Fitting an antibody to the helices of ribosome modulation factor

Bacterial ribosome modulation factor poses a problem of mixed chemistry. Its largely helical site sets acidic and basic side chains among exposed aromatic and aliphatic ones, so an antibody Fv must cover the greasy patches without stranding the charges beside them.

The target sequence is: MSERTPVCTLEELGRLDEAEISEGYRDGNDGLPEPGGNRSESYWHGWRNGAVDGGYREKDEAQAEVARLWVARQREASS

The starting Fv is: VH: EVQLVESGGGLVQPGGSLRLSCAASGYTFSFSEIHWVRQAPGKGLEWIGGIYPDDDETIFSPKFKGRFTISADTSKNTAYLQMNSLRAEDTAVYYCARLSYILFIFYWGQGTLVTVSS VL: DIQMTQSPSSLSASVGDRVTITCRASSSSSSSYFHWYQQKPGKAPKLLIYSASTLHSGVPSRFSGSRSGTDFTLTISSLQPEDFATYYCQQYYSILTFGQGTKVEIK

Structure prediction before any mutation:
Amino acid sequence: MSERTPVCTLEELGRLDEAEISEGYRDGNDGLPEPGGNRSESYWHGWRNGAVDGGYREKDEAQAEVARLWVARQREASS
Amino acid sequence: EVQLVESGGGLVQPGGSLRLSCAASGYTFSFSEIHWVRQAPGKGLEWIGGIYPDDDETIFSPKFKGRFTISADTSKNTAYLQMNSLRAEDTAVYYCARLSYILFIFYWGQGTLVTVSS
Amino acid sequence: DIQMTQSPSSLSASVGDRVTITCRASSSSSSSYFHWYQQKPGKAPKLLIYSASTLHSGVPSRFSGSRSGTDFTLTISSLQPEDFATYYCQQYYSILTFGQGTKVEIK
């Protein structure tokens, strides 16, 4: 299946392309199958998360950790 | 299928307390934020606050800090909104919603009505 | 002080009309974190458009979203009777904020 290494840090997340994340998110949320190697890491990251939000897959520890870190950074910015 | 179901709404007198529940299914509860948003009759949406159940970290709108508390029980896949010292202006439909962290999209439950009246 | 000013507060239009709703953000934000929700009477809000312009699954193509500067626009190209609803914008910039809503009524 995919050999991709999931994003695990905010630095890694920050290097991704937001437009491709959004496209992947839509496709994952719509239940499209896991993308092949011809799609970018940004698309794949979006797809994984869209699939979780659409109820097609379970969130893994890498997704949970990045989510926690991102939320913490946003909360710090707001305080 | 991801579902959120609110419960615990009802009629309560001013000064009273009420605990709302948000039962979640269809995803790993501890890995998504749960937020509470309310809507007074004929009014807009008002964000209250949220919790990340994995570590119980909460965030609140400044308006609600101190009067309301949010908690979660991962063994029951349930988040709670504890409301104290309720006033008539707290009358609203209360929604729980799951927050997508990557885009900050809300996925909403059906809501539960709280009426604060003598 | 992050604010979103949604306009108009309400409108009435005929079936087939083009309808435009605007949210103006007081501070710059990423289009990725700006969303539109549709709420029908007695129902919870539902995601309509996310990341300013991406239609959620099952949303008819008559809906579209766009951005110009700090102004975000929702357009219904040919209004249908089932589009009677209140529309809310939402953004995340430091905190979560909602527009005050636009009620769309069919003449």

Residues are numbered sequentially along each chain, not by an antibody convention. Every structure and every change in binding here comes from a model's prediction of the interface, and none is measured.

At the outset, heavy-chain CDR-H3 reaches target Y25, N49, D53 and W70, while CDR-H1 and CDR-H2 meet K59 and the helix running from A64 to R75. The light chain touches target E18, S22, R26 and Q74. Each step is compared with the baseline, the best design so far.

The first step pairs heavy-chain E33A with F104Y, and predicted binding is essentially unchanged. Alanine gives up a salt bridge to target R75 and packing on V71, while tyrosine adds a hydrogen bond to the existing contact with target W70. Loss and gain may offset each other, and the starting design stays the baseline.

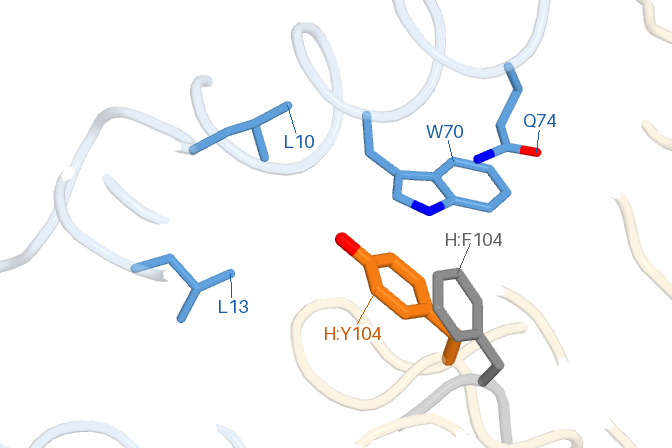
Heavy-chain F104Y near target W70 and Q74, with the old side chain gray, the new one orange and target residues blue. Dashes in these pictures mark polar contacts in a single prediction; the description keeps to bonds found in a majority of the models.

Light-chain Y92W is predicted to be neutral. Tryptophan rests against target Q74 as tyrosine does, so the larger ring seems to find nothing extra, and it is not kept.

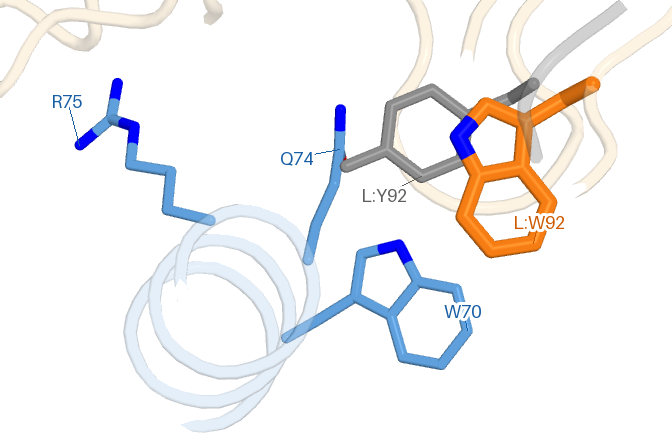
Light-chain Y92W with target W70, Q74 and R75.

Combining heavy-chain E57A and Y101F with light-chain Y92S leaves computed binding about level. Phenylalanine lacks the hydroxyl available to heavy-chain Y101, which hydrogen-bonds to target N49, and the other swaps shorten side chains near target R75 and Q74. The model cannot place this variant reliably, so the apparent tolerance is doubtful and the baseline stands.

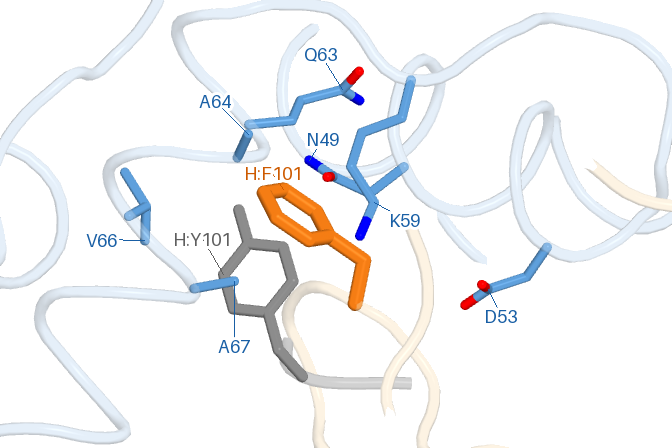
Heavy-chain Y101F with target N49, D53, K59 and A67.

With heavy-chain D55A and E57V plus light-chain S30K, computed binding goes up. The two acids only graze target R68 and R75, whereas alanine packs on R68 and valine on V71 and R75. Arginine has a hydrocarbon stem, which may explain why nonpolar neighbors suit this basic stretch. The lysine trades serine's hydrogen bond to target E18 for packing against it. No swap can be credited alone, and all three enter the baseline.

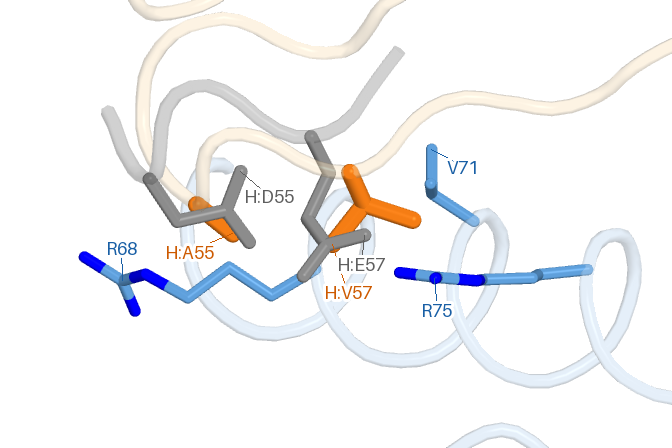
Heavy-chain E57V and D55A with target R68, V71 and R75.

Heavy-chain A55G and V57T, together with light-chain I95F, are predicted to be tolerated, without gain. Glycine loses target R68, threonine keeps valine's contacts with V71 and R75, and phenylalanine reaches target S78. Threonine's branched shape probably lets it stand in for valine. None is carried forward.

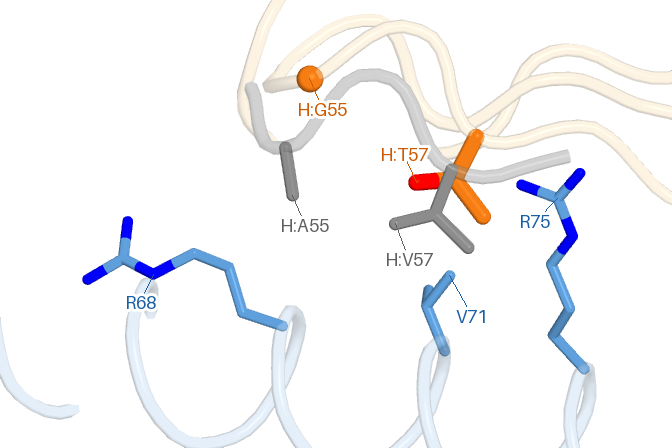
Heavy-chain V57T and A55G with target R68, V71 and R75.

Predicted binding hardly moves with heavy-chain V57W and light-chain S57V and Y93V. Tryptophan spreads over target R68 and A72 as well as V71 and R75, but light-chain Y92 loses target Q74, and neither new valine makes a firm contact. There is evidently room for bulk at heavy-chain 57, though this combination earns no place in the baseline.

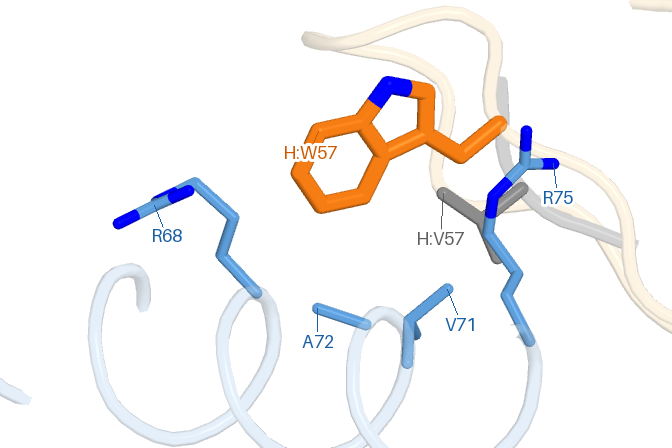
Heavy-chain V57W with target R68, V71, A72 and R75.

Heavy-chain A55S with light-chain K30D is predicted to be severely damaging. The baseline residues pack on target R68 and E18 respectively, but the variant has no dependable pose. Repulsion between the new aspartate and target E18 is a plausible cause, although the serine's share is unknown. Both are dropped.

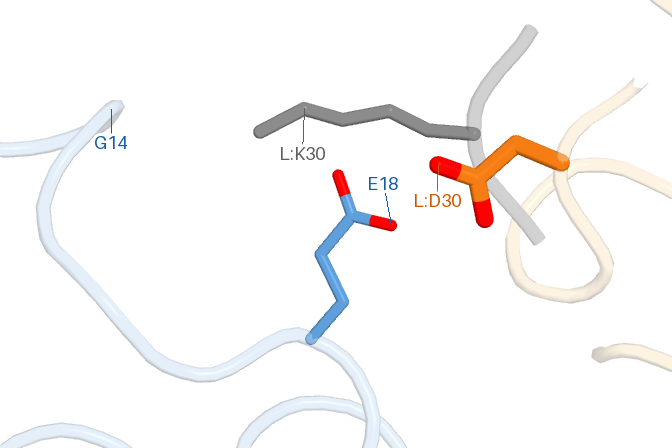
Light-chain K30D with target G14 and E18.

Light-chain K30V alone is predicted to be neutral. The contact with target E18 disappears, while heavy-chain S100 recovers a hydrogen bond to target D53. The lysine stays, though its positive charge appears dispensable.

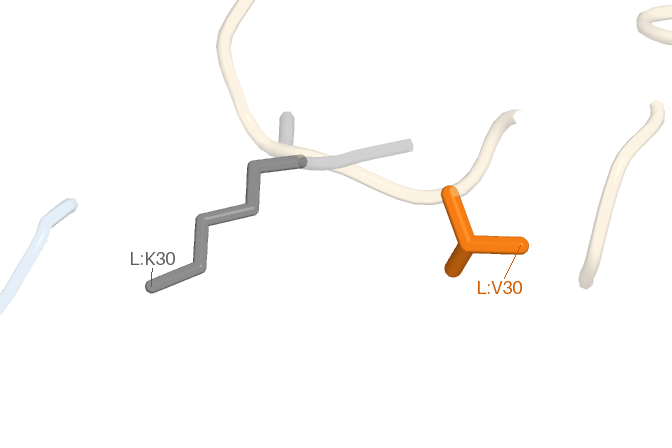
Light-chain K30V, with the old binder laid onto the new pose and no target residue close enough to draw.

Next come light-chain K30Y and Y50N, for which predicted binding is about the same. Tyrosine takes over the packing on target E18. In the framework, asparagine exchanges packing on target Y25 and R26 for a hydrogen bond to S22, which light-chain T54 now also bonds. Polar contacts may be compensating for the lost ring, and the baseline is retained.

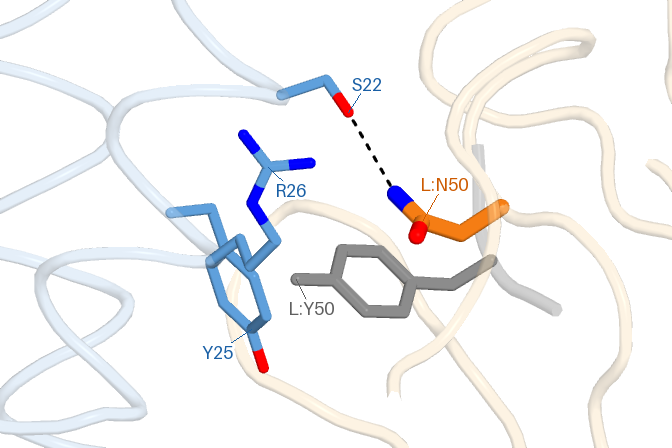
Light-chain Y50N with target S22, Y25 and R26.

Heavy-chain Y101M makes predicted binding much stronger. In the baseline, tyrosine lies against target N49, K59 and Q63. Methionine keeps all three, adds V52 and D53, and hydrogen-bonds to D53 through its backbone. A flexible, unbranched side chain probably fits this recess better than a rigid ring. The change spreads, too, with heavy-chain Y52 now bonding to target K59 and the heavy-chain F60 backbone to target S78. This becomes the baseline.

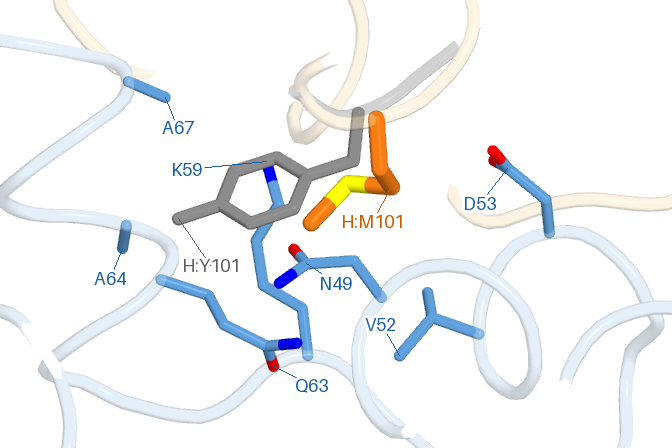
Heavy-chain Y101M with target N49, V52, D53, K59 and Q63.

Computed binding goes down sharply with heavy-chain Y52R. The tyrosine hydrogen-bonds to target K59 and covers A67, R68 and V71, whereas the arginine variant cannot be placed with confidence. Losing the ring and bringing a positive charge between target K59 and R68 could both contribute. Tyrosine stays.

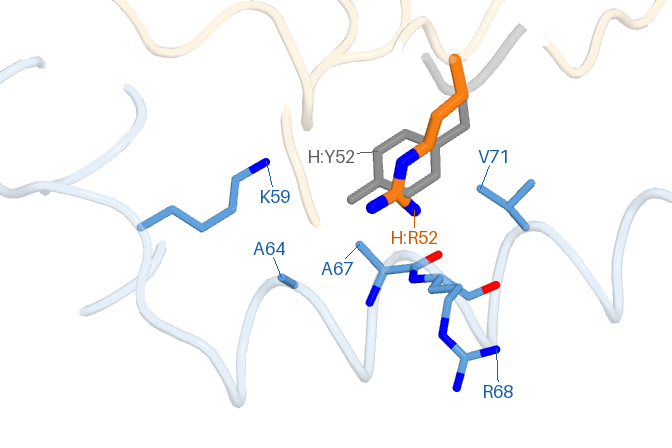
Heavy-chain Y52R with target K59, A67, R68 and V71.

For light-chain S31T with Y92H, predicted binding is unchanged. Histidine still packs on target W70 and turns the Q74 contact into a hydrogen bond. Threonine loses a backbone hydrogen bond to target E18, while light-chain K30 gains a salt bridge there. The exchanges appear to balance, and neither swap is kept.

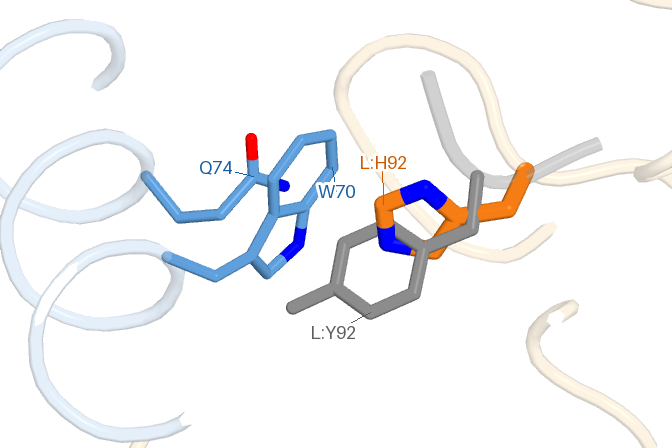
Light-chain Y92H with target W70 and Q74.

Light-chain Y92D and S94D together are predicted to be strongly deleterious. Packing on target W70 and Q74 is lost at light-chain 92, as is the backbone hydrogen bond from 94 to Q74, and both aspartates merely brush that glutamine. Two neighboring carboxylates may be costly to hold against these uncharged residues. Their effects cannot be separated, and both are discarded.

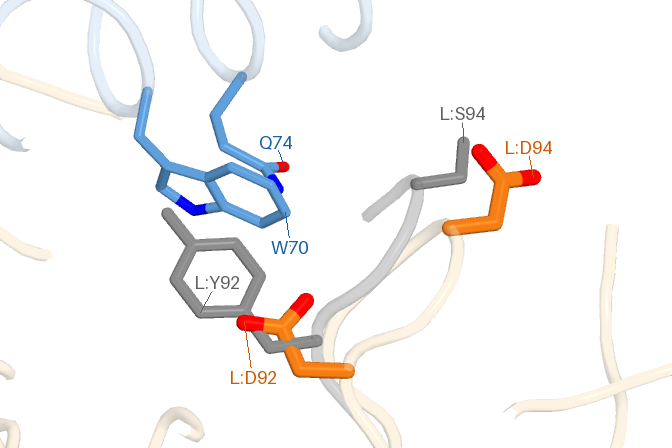
Light-chain Y92D and S94D with target W70 and Q74.

Heavy-chain E33D weakens predicted binding and is not kept. Glutamate packs on target V71, but aspartate, one methylene shorter, makes no lasting contact, and the bond from heavy-chain Y52 to target K59 also goes. Since alanine is tolerated here in an earlier combination, lost reach may not be the whole story, and a charge held closer to the backbone may disturb the neighboring loop.

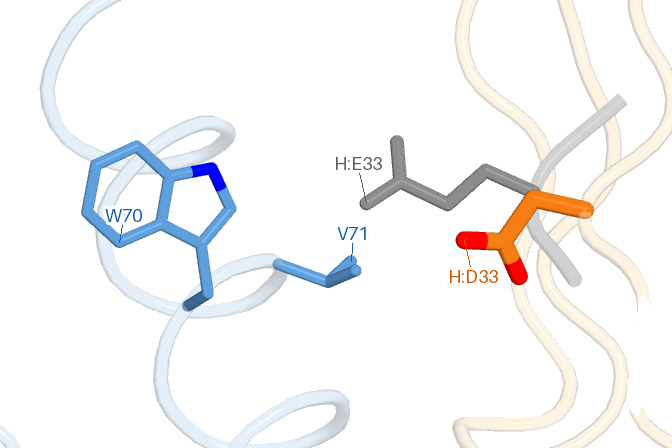
Heavy-chain E33D with target W70 and V71.

When heavy-chain E33D is joined by light-chain S32H, predicted binding is again reduced. Histidine packs on and hydrogen-bonds to target E18, where serine bonds through its backbone. The aspartate again misses target V71, and heavy-chain Y52 loses target K59, A67 and R68. Histidine offers no rescue, so the baseline holds.

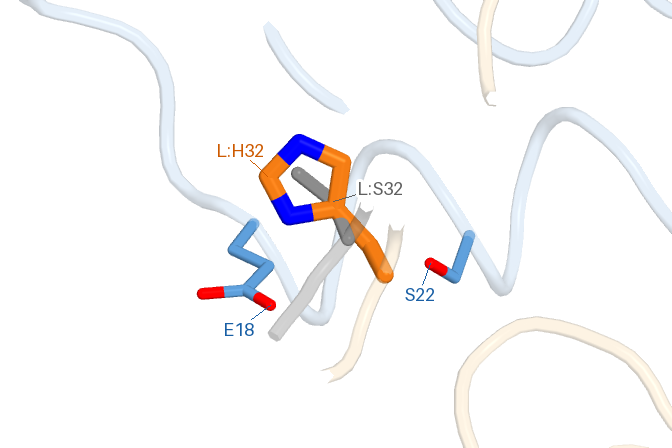
Light-chain S32H with target E18 and S22.

Heavy-chain F31M with I34T is predicted to be beneficial. Methionine preserves phenylalanine's packing and backbone hydrogen bond at target K59 and also reaches A64. Neither residue at heavy-chain 34 has a steady target contact, so any effect there is probably indirect. The credit cannot be divided, and both join the baseline.

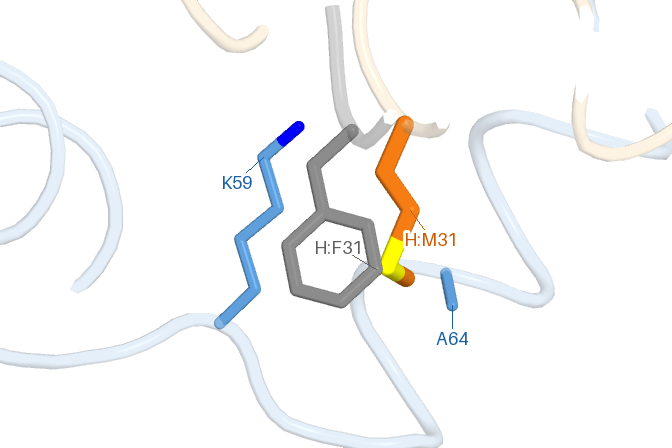
Heavy-chain F31M with target K59 and A64.

Light-chain S29D leaves predicted binding unchanged. Neither side chain engages the target, which probably explains why an acid is harmless here. Serine remains.

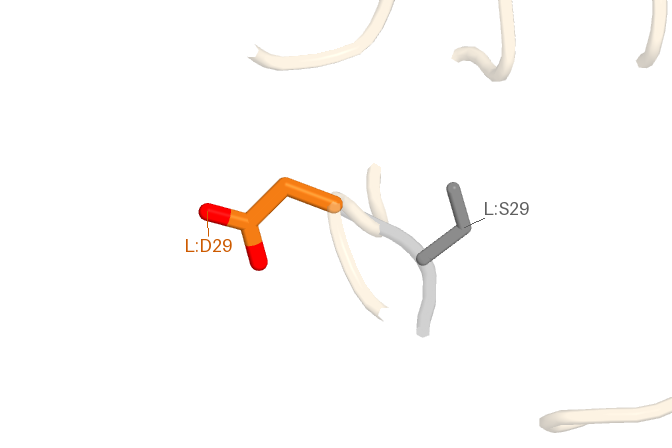
Light-chain S29D, with no target residue close enough to draw.

With heavy-chain F106V and Y107V, predicted binding is improved. Only the tyrosine has any target contact beforehand, a glancing one with Y25, and neither valine has a steady one. Nearby, two heavy-chain residues exchange partners, L103 moving from target Y25 to W70 and F104 from W70 to Y25. The smaller residues may let CDR-H3 settle differently, and both are kept.

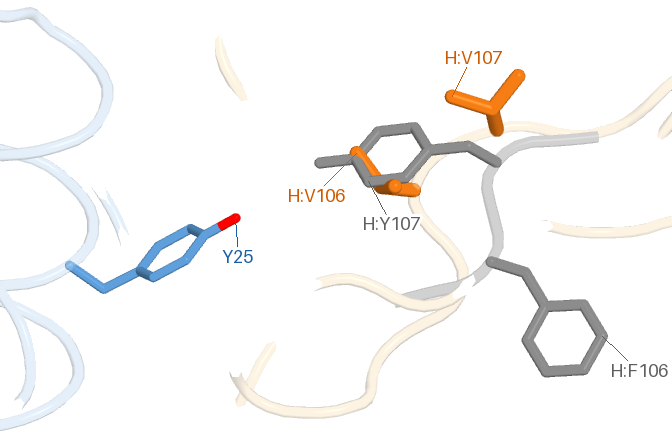
Heavy-chain Y107V and F106V with target Y25.

This design is the best of the run, with a confidently modelled interface and far stronger predicted binding than the start. It carries heavy-chain F31M, I34T, D55A, E57V, Y101M, F106V and Y107V, and light-chain S30K.

Its sequence is: VH: EVQLVESGGGLVQPGGSLRLSCAASGYTFSMSETHWVRQAPGKGLEWIGGIYPDADVTIFSPKFKGRFTISADTSKNTAYLQMNSLRAEDTAVYYCARLSMILFIVVWGQGTLVTVSS VL: DIQMTQSPSSLSASVGDRVTITCRASSSSKSSYFHWYQQKPGKAPKLLIYSASTLHSGVPSRFSGSRSGTDFTLTISSLQPEDFATYYCQQYYSILTFGQGTKVEIK

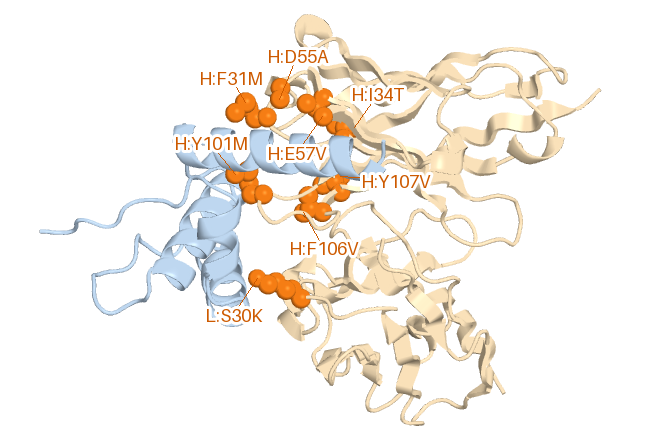
The final complex, with the target pale blue, the binder pale orange and side chains that differ from the start as orange spheres.

The predictions favor a flexible nonpolar side chain at heavy-chain 101, where methionine among target N49, V52, D53, K59 and Q63 gives the clearest single gain. Around it, heavy-chain R98 pairs with target D53, and hydrophobic residues at heavy-chain 102 to 104 cover target Y25 and W70. Along the target's A67 to R75 helix, the favored heavy-chain pattern is tyrosine at 52, glutamate at 33 and uncharged residues at 55 and 57, with D54 supplying a salt bridge to target R68. Heavy-chain M31 against target K59 and valines at heavy-chain 106 and 107 are favored too, on evidence from paired swaps.

On the light chain, the models support an aromatic residue at 92 against target W70 and Q74, backbone hydrogen bonds from 31 and 32 to target E18, and some freedom at 30. They argue against arginine at heavy-chain 52, aspartate at heavy-chain 33, paired aspartates at light-chain 92 and 94 and, less certainly, an acid at light-chain 30 facing target E18.